# Substitutions in a minibinder against Fas associated factor 1

The target was Fas associated factor 1 from Echinostomatoidea.

Target sequence: MIVGEFSYPRIPPLYGTLKAKEKARAEEEERIERERLARQRDQQQTEAAQRRLAVAASLPREPPAPNTPAAKAFLARPEGAAGITSLRFRLPRNTTVTRPDPNQSTLLRRFAGLDKLQTVLDYAESQGYPVSEYKLLTTFPRRDLTTLDRNSTLADLKLVPQETLTLEQR

Starting binder sequence: SDDEEPSQATLERAQDLLQASLYRVFAMESSADKIAELRRFLREARRRGHSFRMLREMRERFDWYLTEAELDAVMAEVEREAA

Predicted starting complex, target first:
Amino acid sequence: MIVGEFSYPRIPPLYGTLKAKEKARAEEEERIERERLARQRDQQQTEAAQRRLAVAASLPREPPAPNTPAAKAFLARPEGAAGITSLRFRLPRNTTVTRPDPNQSTLLRRFAGLDKLQTVLDYAESQGYPVSEYKLLTTFPRRDLTTLDRNSTLADLKLVPQETLTLEQR
Amino acid sequence: SDDEEPSQATLERAQDLLQASLYRVFAMESSADKIAELRRFLREARRRGHSFRMLREMRERFDWYLTEAELDAVMAEVEREAA
Repeated sequence: MIVGEFSYPRIPPLYGTLKAKEKARAEEEERIERERLARQRDQQQTEAAQRRLAVAASLPREPPAPNTPAAKAFLARPEGAAGITSLRFRLPRNTTVTRPDPNQSTLLRRFAGLDKLQTVLDYAESQGYPVSEYKLLTTFPRRDLTTLDRNSTLADLKLVPQETLTLEQR
Repeated sequence: SDDEEPSQATLERAQDLLQASLYRVFAMESSADKIAELRRFLREARRRGHSFRMLREMRERFDWYLTEAELDAVMAEVEREAA
């Protein structure tokens, strides 16, 4: 048996209800922003992969290994007039770049001495190391190749017959 | 002293000397010849007044041809001669 009419439902306190709605709105806005950033990162990764493939397709054929009959024939041609260089790229240890062998610490690729610096930078990008994210450093004298004239030949930059280059994340 | 930063002209002269040595080593077949050339190069660089810090940096270009132990041994030999 219910006695008295003071059992009517009360309107919830406006302050508490408004604060709960503000918190829910803030949490939803934060979730939306996280999803937006995740989509942006995914799109950037896809675009970077597409650029690497395109750049890889534009690279010149690797010259023959030095001190072989094929190298002698290549050096006799005009495109071989400045020799062959072997470039060894030291890979960064903590990178998001996925490789078939995760313990691989270097890449090795040959170039013609008449190849431009741009070709070397393109190769590094094709391997996942774009100049927007990485410096490319010589041993001695220490130079950041990403700051030099990209139309310079590798011979003019004194990178023949070999050089070790370090990829350093910016 | 070894603490002073080399001038650009000093770096260019050292690089030219280094490049000449690298071309010679590139043409050599035996490790013994390559070790002898590194020793000759480091002695010549030191005679021309290049610092031991620069010598240590330049010898790194020879790690294509020689092991770290071989590089260290030649460098230590050259350092002892200057003592």

All structures and outcomes reported here were computational predictions, and none was tested experimentally.

## Y23E and E57W

Mutant Y23E/E57W showed diminished predicted binding, so the starting design remained the incumbent. Binder Tyr23 had rested against target Val160 and Pro161, whereas glutamate found no stable partner. Binder Trp57 reached target Phe140, Pro141 and Arg142 and hydrogen-bonded to the Thr139 backbone. Lost packing at position 23 may have outweighed these gains, but the effects were not separated.

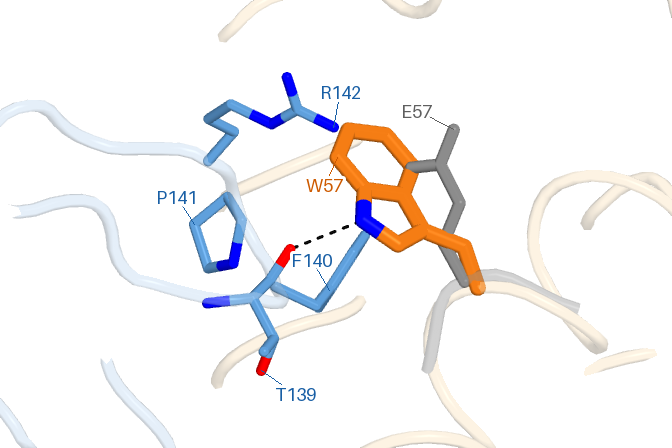
E57W is shown with the old side chain in gray, the new in orange, and target Thr139, Phe140, Pro141 and Arg142 in blue. In every panel, a dashed line is a polar contact in that particular model; a bond that most other predictions lack is treated as absent in the text.

## L18F and D63A

Relative to the incumbent, L18F/D63A greatly reduced predicted binding, and no reliable complex emerged. Binder Leu18 had only grazed target Phe140, while binder Asp63 had formed salt bridges with target Arg88 and Arg90. Removing that charge was a plausible cause, although the bulkier phenylalanine could also have interfered.

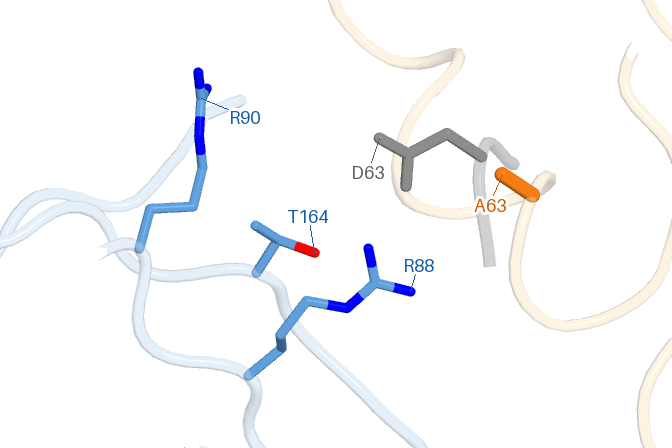
D63A is shown with target Arg88, Arg90 and Thr164.

## Q15E and W64S

Q15E/W64S was a large loss for predicted binding and left the binder's placement uncertain. Binder Gln15 had contacted target Pro141 and Lys158. Binder Trp64 had covered target strand residues Ser86, Leu87, Arg88, Leu108, Gln162 and Glu163, hydrogen-bonding to Gln162 and Thr164. Serine could hardly span that surface, though either substitution might have contributed.

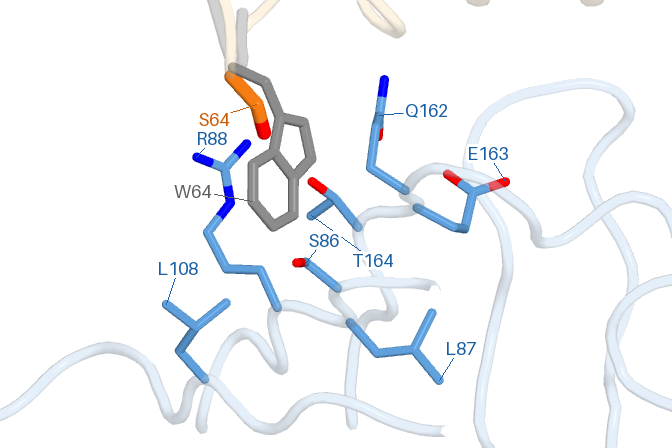
W64S is overlaid on the earlier design's pose, near target Ser86, Arg88, Leu108, Gln162 and Thr164.

## L11N and D63G

In mutant L11N/D63G, predicted binding was sharply diminished, with no dependable docking arrangement. Asparagine put a polar group where binder Leu11 had met target Phe140. Glycine removed the carboxylate that had paired with target Arg88 and Arg90, and may also have loosened the binder's third helix.

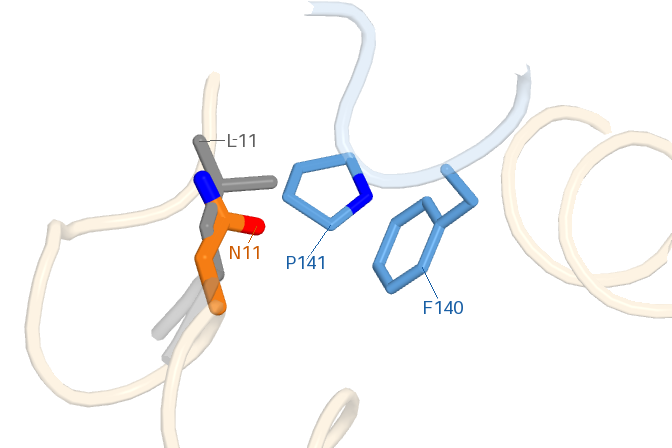
L11N is shown beside target Phe140 and Pro141.

## W64S

What W64S alone did to predicted binding was reduce it. Binder Ser64 retained only target Gln162 as a partner, and binder Arg61 lost its backbone hydrogen bond to that residue. New contacts elsewhere apparently could not replace the broad indole ring. The loss was milder than for Q15E/W64S, suggesting that Q15E had added harm.

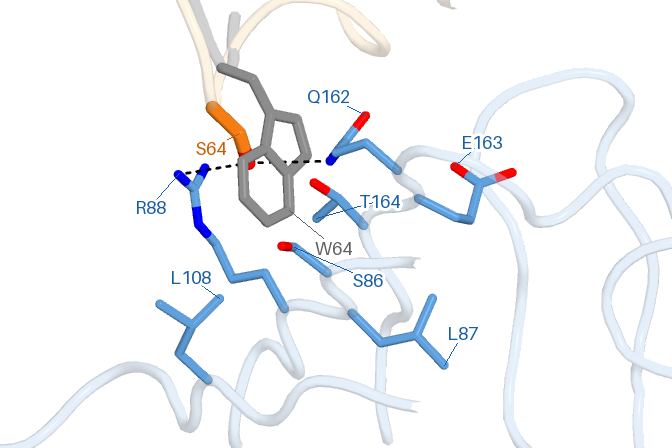
W64S is shown among target Ser86, Arg88, Leu108, Gln162 and Thr164.

## E60N

E60N was essentially neutral for predicted binding and was not retained. Binder Glu60 had only brushed target Thr139, and asparagine made no persistent contact. Binder Arg61 also lost contact with Thr139, at little apparent cost.

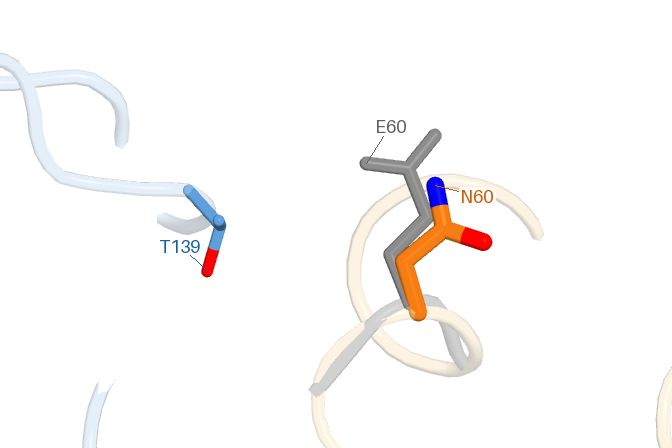
E60N is shown near target Thr139.

## L18K and E57Y

Mutant L18K/E57Y had greatly diminished predicted binding and could not be placed reliably. Binder Leu18 and Glu57 had both lain at the fringe of target Phe140. A charged lysine beside that ring may have been unfavorable, but such marginal contacts did not establish a cause.

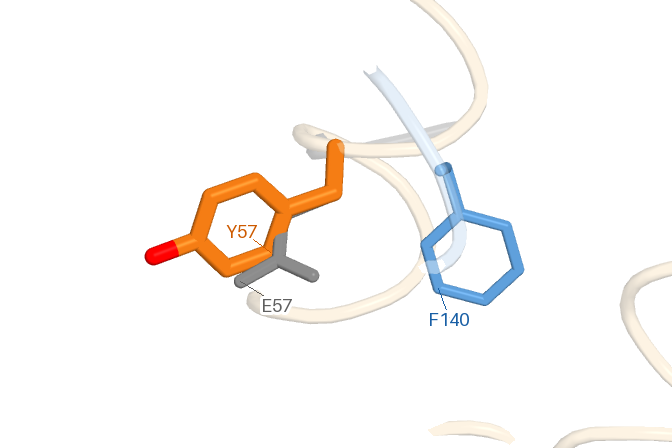
E57Y is overlaid on the earlier design's pose, beside target Phe140.

## Q15D

Compared with the incumbent, Q15D reduced predicted binding severely. Binder Asp15 still touched target Pro141 and even formed a salt bridge with Lys158, while binder Arg61 lost contact with target Thr139. These changes did not explain so large a loss. Together with Q15E, the result suggested that position 15 tolerated negative charge poorly.

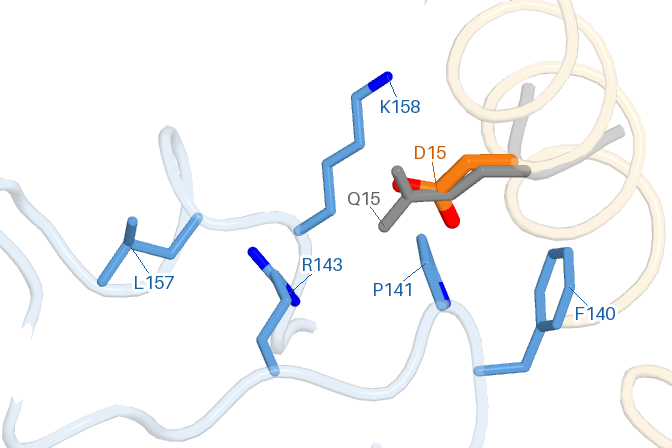
Q15D is shown with target Phe140, Pro141, Arg143, Leu157 and Lys158.

## Y23F and R61S

Y23F/R61S was a gain for predicted binding and became the incumbent. Binder Phe23 preserved the packing against target Val160 and Pro161, nonpolar partners with no evident need for a hydroxyl. Binder Ser61 gave up arginine's network, including a salt bridge to target Glu163, but kept the backbone hydrogen bond to Gln162. Binder Leu18 also settled against target Phe140. Neither substitution could be credited separately.

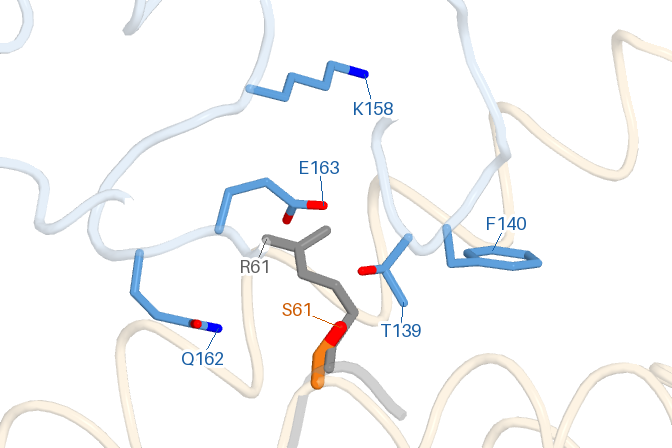
R61S is shown with target Thr139, Phe140, Lys158, Gln162 and Glu163.

## A14M and M58F

For mutant A14M/M58F, predicted binding was greatly diminished. Both binder positions still touched target Phe140, so the larger side chains may have crowded an already fitted site. Target Arg90 also switched its salt bridge from binder Asp63 to binder Glu60.

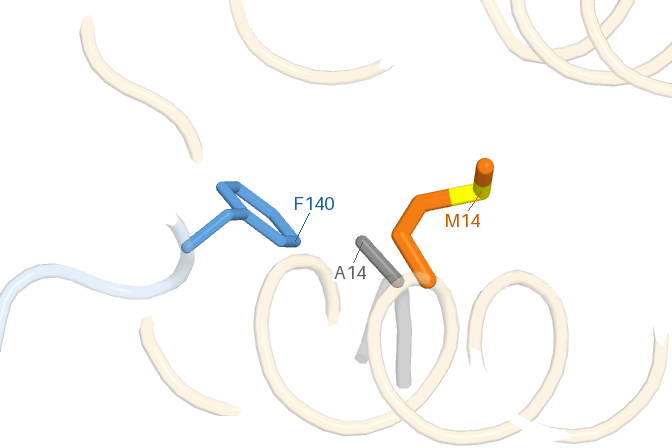
A14M is shown against target Phe140.

## E57F

The effect of E57F on predicted binding was to reduce it. In the incumbent, binder Glu57 already lay against target Phe140, and phenylalanine added no new partner. The backbone hydrogen bond from binder Ser61 to target Gln162 disappeared, possibly because accommodating the ring shifted the helix.

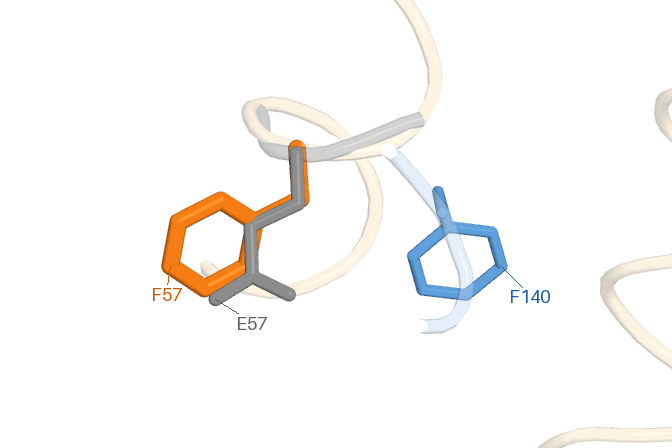
E57F is shown beside target Phe140.

## W64H

W64H was a large predicted loss for binding. Binder His64 kept most of tryptophan's partners and added hydrogen bonds to target Gln162 and the Glu163 backbone, but no longer reached Leu108. Serine had also lost that contact, suggesting that broad hydrophobic coverage mattered more here than additional polar bonds.

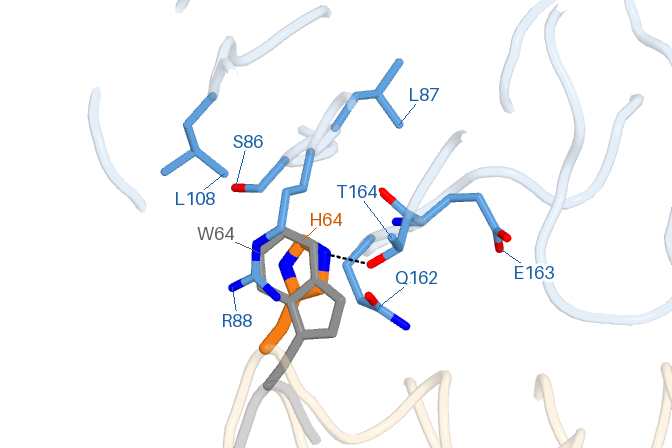
W64H is shown among target Ser86, Arg88, Leu108, Gln162, Glu163 and Thr164.

## L22Y

Mutant L22Y showed diminished predicted binding. Binder Tyr22 pressed against target Pro161 and Gln162, which leucine had scarcely reached, but binder Ser61 lost its backbone hydrogen bond to Gln162. As with E57F, added bulk seemed to disturb an existing interaction.

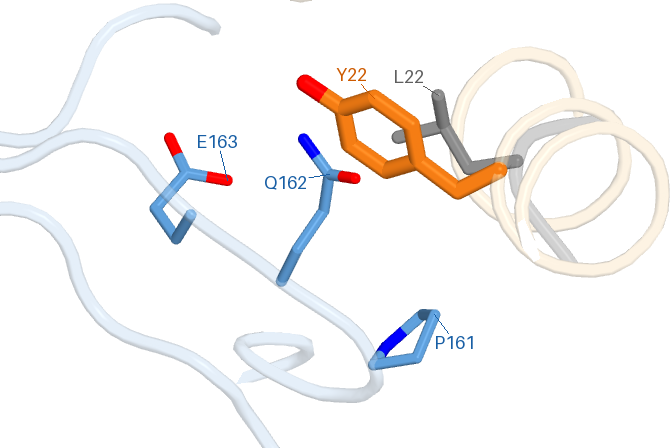
L22Y is shown with target Pro161, Gln162 and Glu163.

## D16P

What D16P did to predicted binding was reduce it drastically, leaving no credible bound arrangement. Binder Asp16 had formed a salt bridge with target Lys158. Proline removed that charge and, lacking a backbone amide hydrogen, probably disrupted the first helix as well.

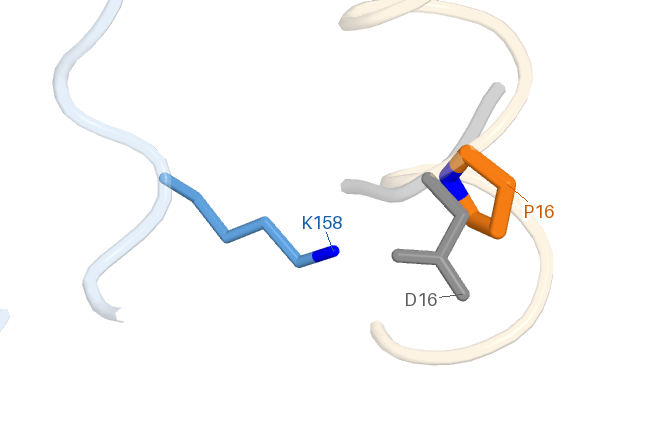
D16P is shown near target Lys158.

## F26Q

F26Q was a predicted gain for binding and was carried forward. Binder Phe26 had touched target Pro66 and Pro161, whereas glutamine kept only Pro66. Binder Leu22 now packed against target Pro161 and Gln162, suggesting that replacing the rigid ring with a flexible, polar side chain let the helix sit closer.

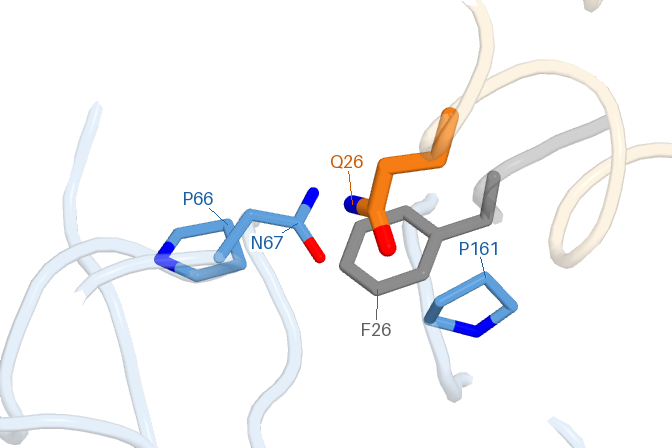
F26Q is shown with target Pro66, Asn67 and Pro161.

## Q19N

In mutant Q19N, predicted binding was enhanced, and the substitution was retained. Binder Gln19 had contacted target Val160 and hydrogen-bonded to its backbone. Asparagine instead bonded to the target Lys158 backbone and touched Pro161. Binder Glu12 and Gln15 also gained interactions with Lys158, so the shorter amide may have drawn the helix toward this segment.

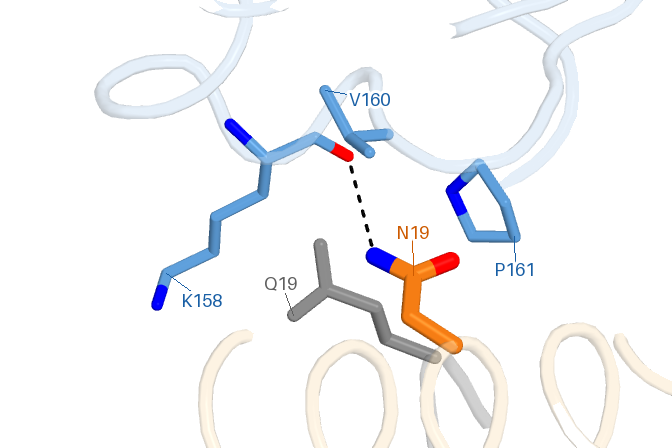
Q19N is shown with target Lys158, Val160 and Pro161.

## The design combining Q19N, Y23F, F26Q and R61S

The best design overall carried Q19N, Y23F, F26Q and R61S. It was predicted to bind far better than the starting design, with a confidently modelled interface.

Final binder sequence: SDDEEPSQATLERAQDLLNASLFRVQAMESSADKIAELRRFLREARRRGHSFRMLREMRESFDWYLTEAELDAVMAEVEREAA

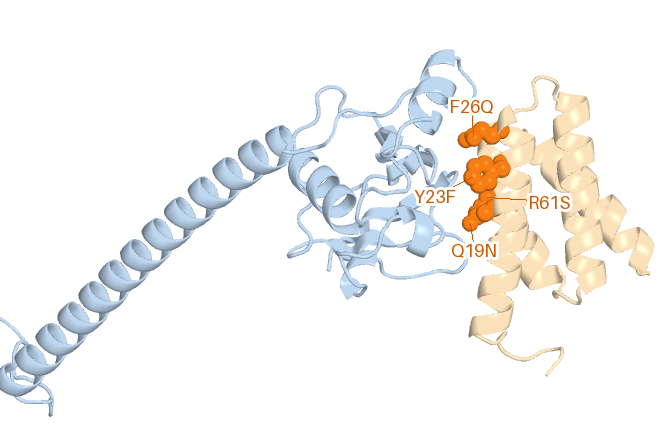
The final complex is shown with the target in pale blue, the binder in pale orange, and the substituted side chains as orange spheres.

## What the predictions favored

On the binder's third helix, the predictions favored Trp64 spread across the target strands and an acidic Asp63 beside target Arg88, although Asp63 was only ever replaced alongside another residue. Serine sufficed at binder position 61, whose backbone hydrogen bond to target Gln162 was missing from several poorer mutants. Around target Phe140, the preferred surface was nonpolar, formed largely by binder Leu11, Ala14, Met54 and Met58.

Along target Lys158 to Gln162, the favored binder residues were a neutral Gln15, an acidic Asp16, the short amide of Asn19, and hydrophobic Leu22 and Phe23, with polar Gln26 beside target Pro66. The predictions argued against shrinking binder Trp64, placing an acid at position 15 or proline at 16, introducing aromatic bulk at 22 or 57, and enlarging 14 and 58 together.